The site on UPF0212 protein FQU85_11945, from Halobacteria, poses a problem of mixed chemistry. Its strands expose small alanines beside a few larger nonpolar side chains, with acids and arginines around them, so a binder has to cover a hydrophobic surface while accommodating charges of both signs. Every structure and binding outcome described here is predicted by computation, and none is measured.

Target sequence: MDRRVVLEAAVPVYDVDTADEAVRIAIAKTGDSLNPDLNYVDIGPATRECPNCGEPENAAFVAADEGLVALELELTVYNVERDEHAARIARSELGRHLADVPLAVLDVADA

Starting minibinder, 77 residues: DLLAAFEAIRQSGITDPEELKKRALKAYREYYREKKKRLEDDDDYEEEYRVDQEFIEIFWEMVALLDEFVREIERAQ

Folding the sequences together gives this model.
Amino acid sequence: MDRRVVLEAAVPVYDVDTADEAVRIAIAKTGDSLNPDLNYVDIGPATRECPNCGEPENAAFVAADEGLVALELELTVYNVERDEHAARIARSELGRHLADVPLAVLDVADA
Amino acid sequence: DLLAAFEAIRQSGITDPEELKKRALKAYREYYREKKKRLEDDDDYEEEYRVDQEFIEIFWEMVALLDEFVREIERAQ
């Protein structure tokens, strides 16, 4: 059975000045790191709501010219029997391309 | 512990938001690298995954804590 896996990543960026720039750079660098082997991974900014006010949290944390960006990654893992296997495969494949990037699985669903 | 480091930064007397963020980001990256370095030879998938889950959650906590703290500094002025 094919499984859709959604992950969250905290991606470091350098030589950025603003949160918008940091998000764009993080997406581009992540895509570059995954090409060509994992060119089918969907990459976008992660979202969470502030628990106190319900407004969106900033996905980018920028300090001077450095930053850390929360990204959402989505890919399909083919021909797996269990969600745990799909999650492990996805995280392992992404981790081989993304050094020093925390990767956590958010969801596994039928593709 | 990284959350304790964030609390020490908050209690340091620093009121410049950029300096607070620089210290928080530096602590985050240093602690993550140290944790991953200690796991390098261990081949323990479950522990590596737990560390990553932890640091993803700490990222969001860092964003929320500093945003809240900066607002407190602005109100005090």
């Amino acid at each position: 059975m094919d499984r859709r896996v959604v992950l969250e990543a905290a991606v470091p960026v350098y030589d950025v000045d603003t949160a918008d720039e940091a998000v764009r750079i993080a997406i581009a660098k992540t895509g570059d790191s995954l090409n060509p082997d994992l060119n089918y991974v969907d990459i976008g900014p992660a979202t969470r709501e502030c628990p106190n006010c319900g407004e969106p949290e900033n996905a980018a944390f920028v300090a001077a010219d450095e930053g850390l960006v929360a990204l959402e990654l989505e890919l399909t893992v083919y021909n797996v029997e269990r969600d745990e296997h799909a999650a492990r495969i996805a995280r392992s494949e992404l981790g081989r391309h993304l050094a020093d990037v925390p990767l956590a699985v958010l969801d596994v669903a039928d593709a | 512990d990284l959350l304790a480091a964030f609390e020490a930064i908050r209690q340091s007397g620093i009121t410049d938001p950029e300096e607070l963020k620089k210290r928080a980001l530096k602590a985050y990256r240093e602690y993550y690298r140290e944790k991953k370095k200690r796991l390098e030879d261990d081949d323990d998938y479950e522990e590596e995954y737990r560390v990553d889950q932890e640091f993803i959650e700490i990222f969001w906590e860092m964003v929320a804590l500093l945003d809240e703290f900066v607002r407190e500094i602005e109100r005090a002025q």

The binder meets the target through helices 2 and 3. Each variant is made from, and compared with, the parent sequence, meaning the best design up to that point. Residues belong to the binder unless marked as the target's.

For the binder carrying Y32N and K36L, predicted association with the target is disfavored relative to the parent sequence. In helix 2, Y32 lies against target D100, V101 and P102, while K36 sits near the like-charged target R91. Neither replacement keeps a steady contact. Losing the aromatic ring probably costs more than relieving the repulsion returns.

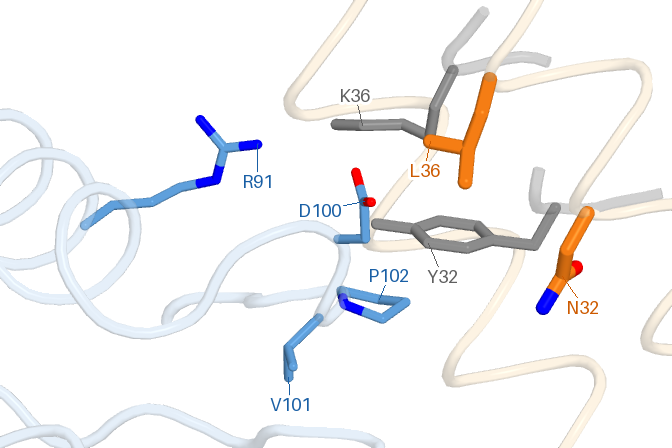
Y32N and K36L near target R91, D100, V101 and P102, with old side chains gray, new ones orange and target residues blue. Here and below, any dashes link polar atoms that lie close in one sampled model; the description keeps to bonds found in a majority of the models.

Looking at W60E and A64R, the computed binding verdict is favorable, and both edits are carried forward. In helix 3, W60 gives up broad packing and a hydrogen bond to target E8, leaving a glutamate near that same acid, and R64 finds no steady partner. F59 gains contact with target A10 and V69, but the contacts do not readily explain the improvement.

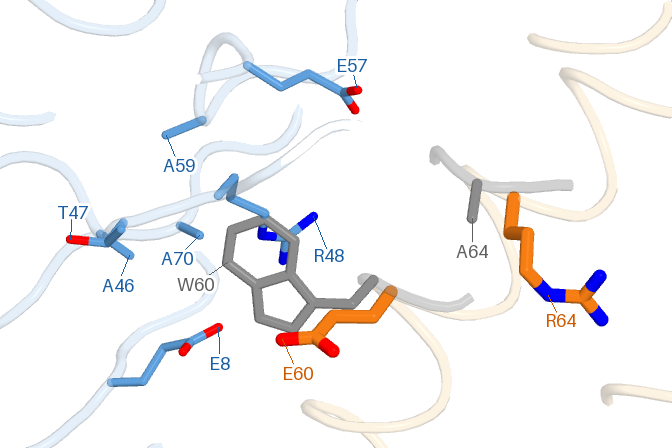
W60E and A64R near target E8, A46, R48, E57, A59 and A70.

The sequence containing V63Y and L66Y is predicted to bind more loosely than its parent. Both original helix 3 residues rest against target F61. Y66 keeps that contact, but Y63 turns to target R48 and E57, hydrogen bonding to the latter. The new polar contact seems a poor exchange for compact nonpolar packing, although either tyrosine could be responsible.

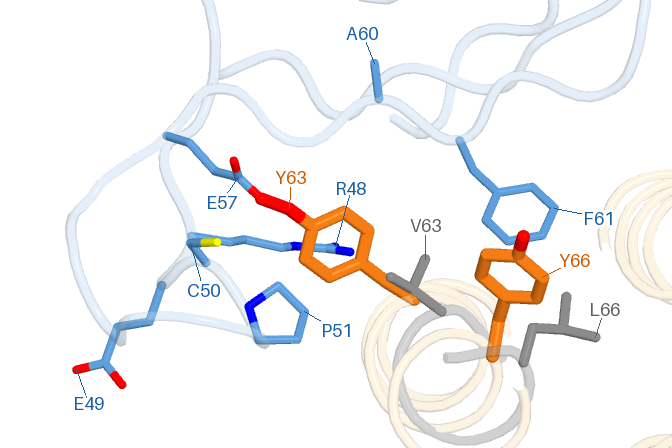
V63Y and L66Y near target R48, E57 and F61.

In the Y28F and Y32S variant, modelled recognition of the target is far poorer. F28 still meets target L68, whereas S32 only grazes target D100 and no longer covers target V101 and P102. Both variants that shorten Y32 have now fared worse, suggesting that its ring matters, though the missing hydroxyl at position 28 may contribute.

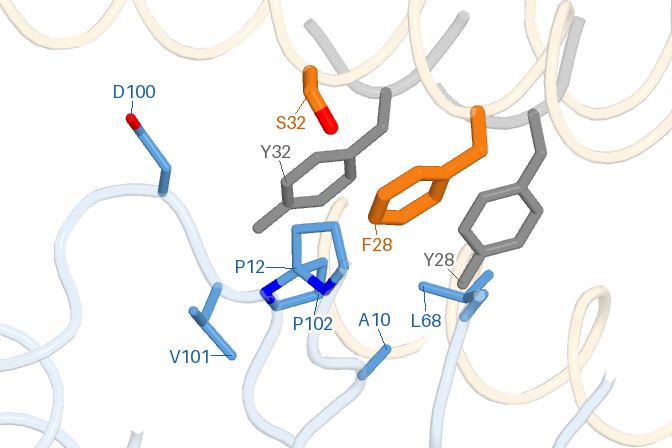
Y28F and Y32S near target L68, D100, V101 and P102.

With E18H, K22F, F59Q and L66Y in place, the binder is predicted to underperform the parent sequence by a wide margin. F59 in helix 3 spans target A10, R48, F61, L68, V69 and A70, while glutamine retains only packing against target L68 and a hydrogen bond to target R48. Placing a polar amide on this largely nonpolar patch is a plausible cause. However, H18 also loses a hydrogen bond to the backbone of target A64, and F22 hardly reaches target A63 and A64.

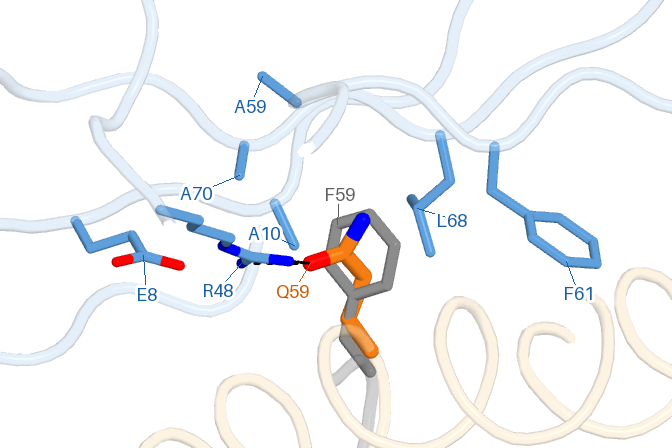
F59Q near target A10, R48, F61, L68 and A70.

The expected effect of Y49D, D52I, I56H and V63Y is that binding gets much weaker. The binder cannot be placed reliably, so its new contacts are unknown. In the parent, Y49 and D52 hydrogen bond to the backbone of target V105 and L103 respectively, D52 pairs with target R91, I56 covers target E8 to A10, and V63 meets target F61. Too much of helix 3 changes to blame one edit.

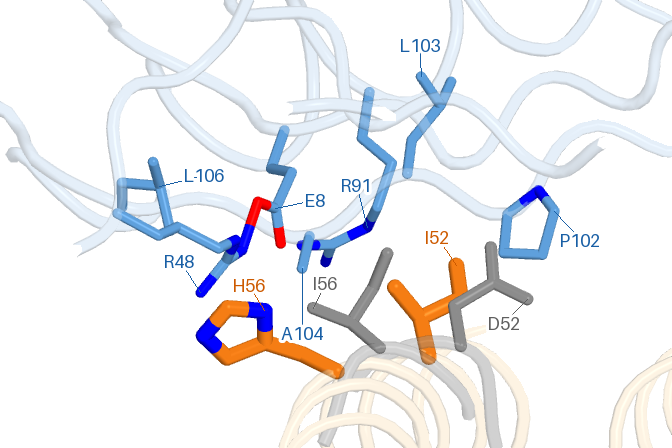
I56H and D52I near target E8, R91, P102, L103 and A104.

For the binder carrying E18W, Y28W, R33K and E60D, computed association is disfavored relative to the parent sequence. W18 lies against target A63 and A64, W28 extends to target A10 and P102, and D60 pairs with target R48. Against these gains, the backbone hydrogen bond from E18 and the salt bridge from R33 to target D100 disappear. Added bulk apparently does not compensate.

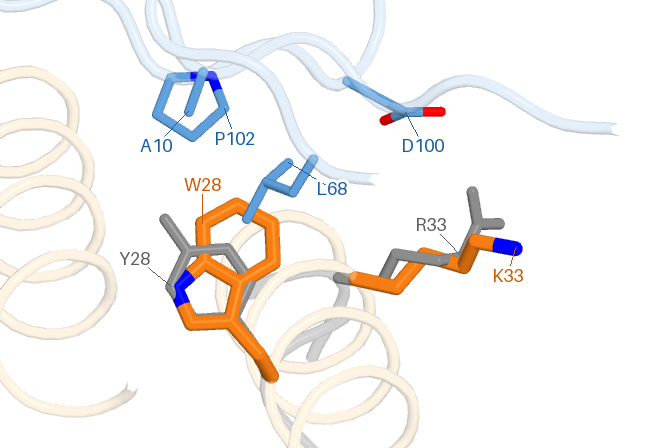
Y28W and R33K near target A10, L68, D100 and P102.

Looking at Y32M, K36D, Y45R and E48R, the predicted verdict is strongly unfavorable. Of the tyrosine's partners, M32 keeps only target P102, and D36 forms no salt bridge with target R91. In helix 3, R45 loses contact with target R88, while R48 merely brushes target R91. Reduced aromatic packing and added positive charge near the target's arginines may both hurt.

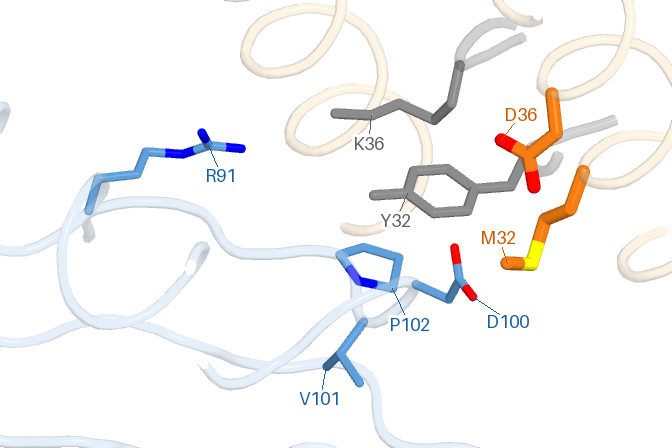
Y32M and K36D near target R91, D100, V101 and P102.

The sequence containing E18T and E60W is predicted to bind more tightly and becomes the parent, retaining A64R. T18 trades a backbone hydrogen bond for packing against target A64. The restored W60 hydrogen bonds to target E8 and spreads over target A46, R48, E57, A59 and A70, a mixed surface suited to a broad ring with a hydrogen bond donor. Salt bridges also form from binder E57 to target R48 and from R64 to target E57. W60 and R64 may work well together, though the share due to T18 is unresolved.

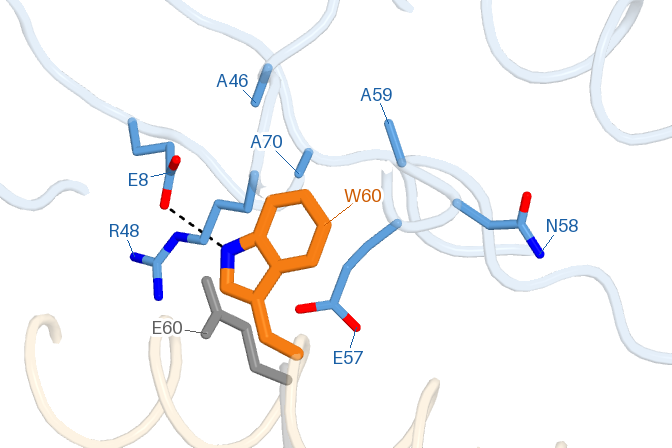
E60W near target E8, A46, R48, E57, A59 and A70.

In the K21A and Y49W variant, predicted recognition is much poorer. A21 in helix 2 still touches target F61 and A63. W49 shifts toward target A87 and R91, leaving target A104 and V105 and the backbone hydrogen bond there. The larger ring may fit badly, but its effect cannot be separated from that of shortening K21.

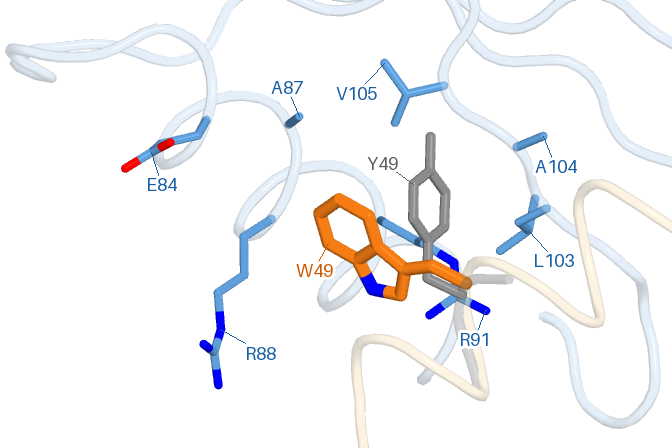
Y49W near target A87, R91, A104 and V105.

With L25F and Y45E in place, the binder falls far short of the parent sequence in predicted binding. F25 in helix 2 keeps the leucine's contacts with target E66, G67 and L68 and adds target F61, while E45 scarcely reaches target R88. Crowding at position 25 or lost tyrosine packing at 45 could be responsible, but the contacts do not settle which.

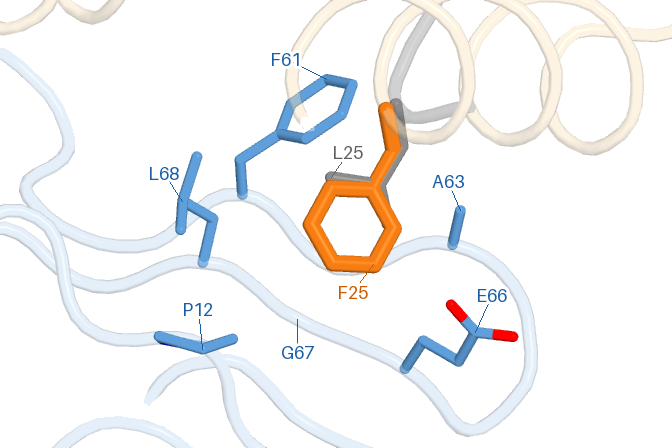
L25F near target F61, E66, G67 and L68.

The expected effect of K22N, R29H, D52I and W60D is that binding gets far weaker. No dependable arrangement of the complex emerges. The edits remove side chains that engage target A63, E66, R91 and E8, respectively. Both variants containing D52I have failed to settle on the target, which hints at a role for the aspartate without isolating it.

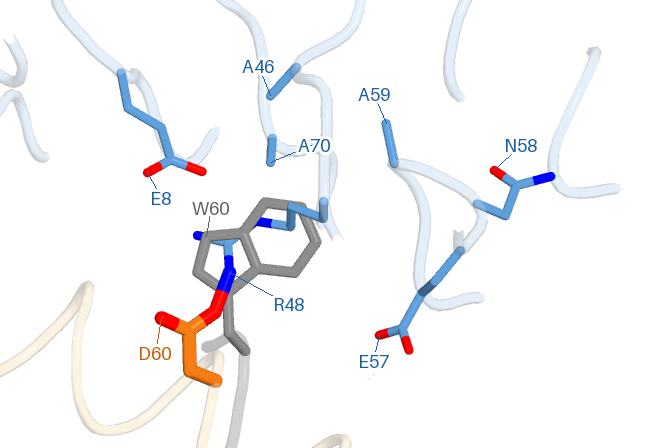
W60D near target E8, A46, R48, E57, A59 and A70.

For the binder carrying A24E and L25V, modelled association is strongly disfavored relative to the parent sequence. E24, like the alanine, only skims target F61. V25 touches target F61, E66 and L68 but leaves target G67. These modest changes do not explain so large a loss, although a charge beside an aromatic ring and valine's lower helix propensity are possible factors.

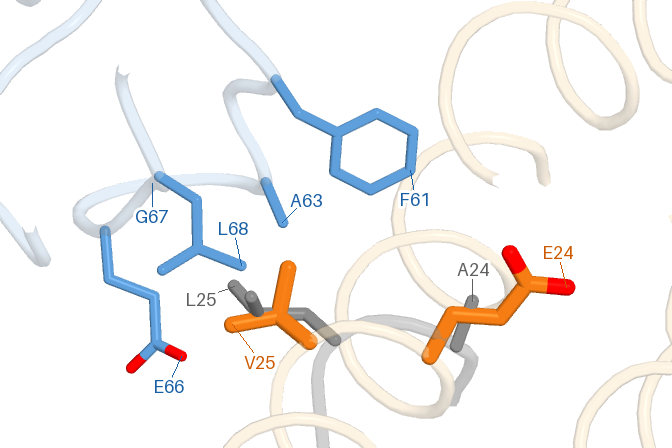
L25V and A24E near target F61, E66, G67 and L68.

Looking at Y28L and V63L, the computed verdict is strongly unfavorable. L28 nearly loses the tyrosine's contact with target L68, while L63 remains against target F61. Along helix 3, I56 leaves target A9 and A10 as F55 gains target A10 and L68. This suggests that even nonpolar replacements can alter how the helices sit.

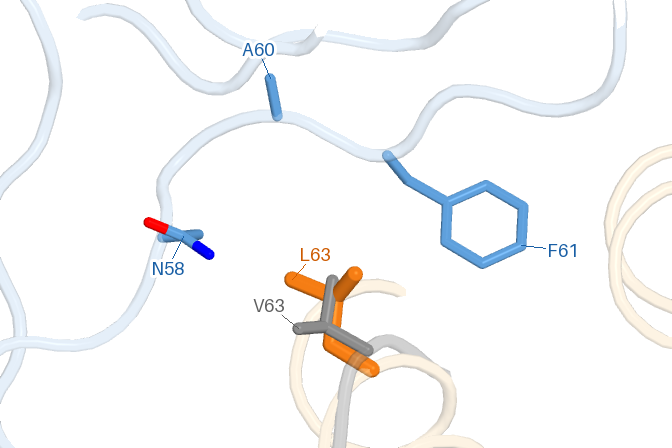
V63L near target N58, A60 and F61.

The sequence containing K21L, Y28F, E46F and E48L is predicted to bind much more loosely. L21 keeps target F61 but loses target A63, and F28 stays against target L68. In helix 3, F46 and L48 make no lasting target contact, so they add hydrophobic surface without a partner. The repeated poor showing of Y28F and of edits at K21 is suggestive, but neither is tested alone.

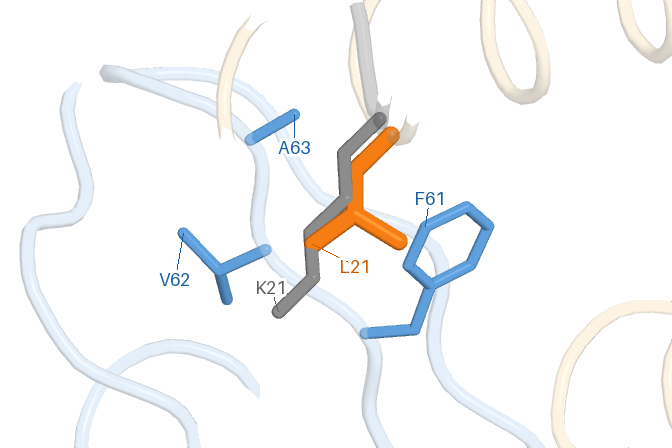
K21L near target F61, V62 and A63.

In the I56Y and W60S variant, computed recognition is poorer. Y56 keeps most of the isoleucine's contacts, exchanging target P102 for target A70. S60 only brushes target R48 and P51, and the salt bridge from binder E57 to target R48 is lost. The larger residue at 56 apparently cannot make up for the surface that tryptophan vacates.

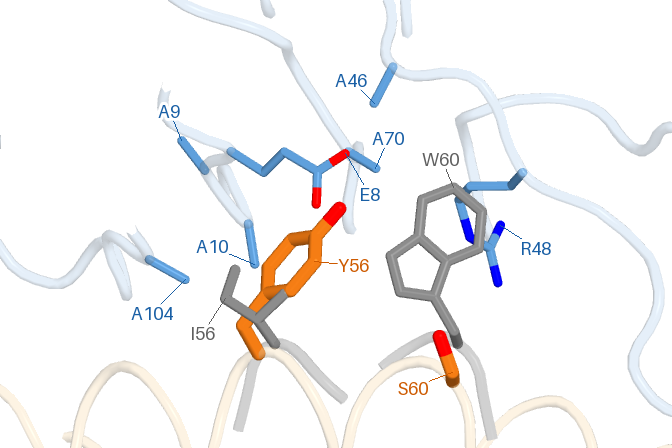
I56Y and W60S near target E8, A10, R48, A70 and A104.

With R29H, Y49E, I56V and I58L in place, the binder is predicted to outperform the parent sequence, and all four edits are kept. H29 hydrogen bonds to target E66, replacing the arginine's salt bridge and its contacts with target Y14 and G67. E49 leaves target A104 and V105 but stays against target R91, where its negative charge may help. The smaller V56 retains target E8, P102 and A104, and position 58 remains without a steady contact. Nearby, Q53 reaches target A104, and E48 and D52 add contacts with target R91. Closer engagement of that arginine is a plausible explanation, though no single edit can be credited.

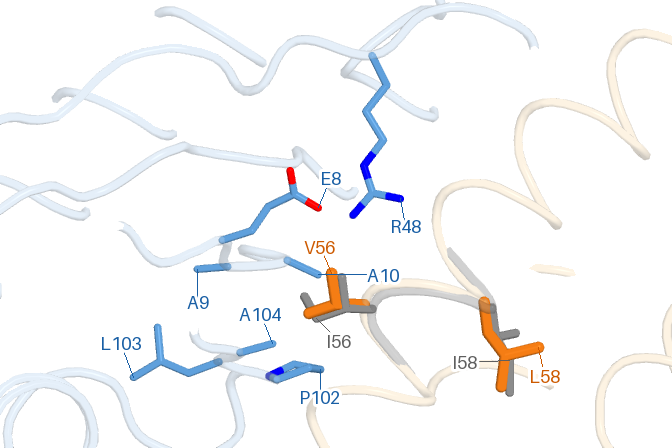
I56V and I58L near target E8, A10, P102 and A104.

The expected effect of L25F and D52N is that binding gets much weaker. N52 preserves the hydrogen bond to the backbone of target L103 but loses the salt bridge to target R91 and the contact with target P102. F25 moves from target F61 toward target P12 and G67, and H29 loses its hydrogen bond. The missing charge is a reasonable suspect, but L25F also appears in an earlier large loss.

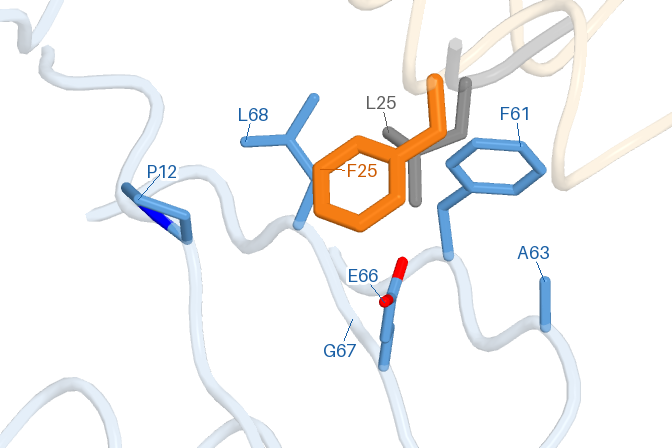
L25F near target P12, F61, E66, G67 and L68.

The best design overall carries E18T, R29H, Y49E, I56V, I58L and A64R. It is predicted to bind far better than the starting design, and its interface is modelled with confidence.

Final sequence: DLLAAFEAIRQSGITDPTELKKRALKAYHEYYREKKKRLEDDDDYEEEERVDQEFVELFWEMVRLLDEFVREIERAQ

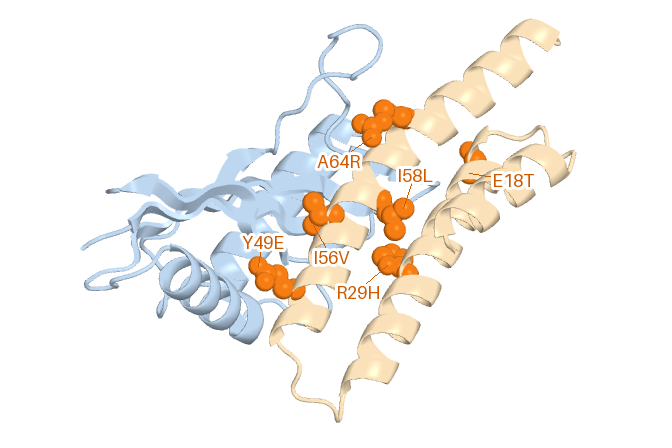
The final complex, with the target pale blue, the binder pale orange and side chains that differ from the start shown as orange spheres.

The predictions favor a binder that covers the target's nonpolar strands and matches the charges around them, although the role of each position is inferred from combined edits. On helix 3, they favor an aromatic F59 over target F61, L68 and A70, aliphatic V63 and L66 against target F61, and a compact branched residue at 56. An aspartate at 52 can engage both target R91 and the backbone of target L103, with glutamate accepted at 49 and Y45 resting on target R88. Tryptophan at 60 is not indispensable, but the best design uses it, flanked by salt bridges from binder E57 and R64 to target R48 and E57.

On helix 2, the predictions favor K21 beside target F61 and A63, L25 and Y28 against target L68, and the Y32 ring over target D100 to P102. Threonine serves at 18, and a hydrogen bond partner for target E66 suffices at 29. They argue against removing the charge at 52, making 59 polar, shrinking the tyrosines at 28 and 32, resizing L25, enlarging V63, or adding positive charge near target R88 and R91.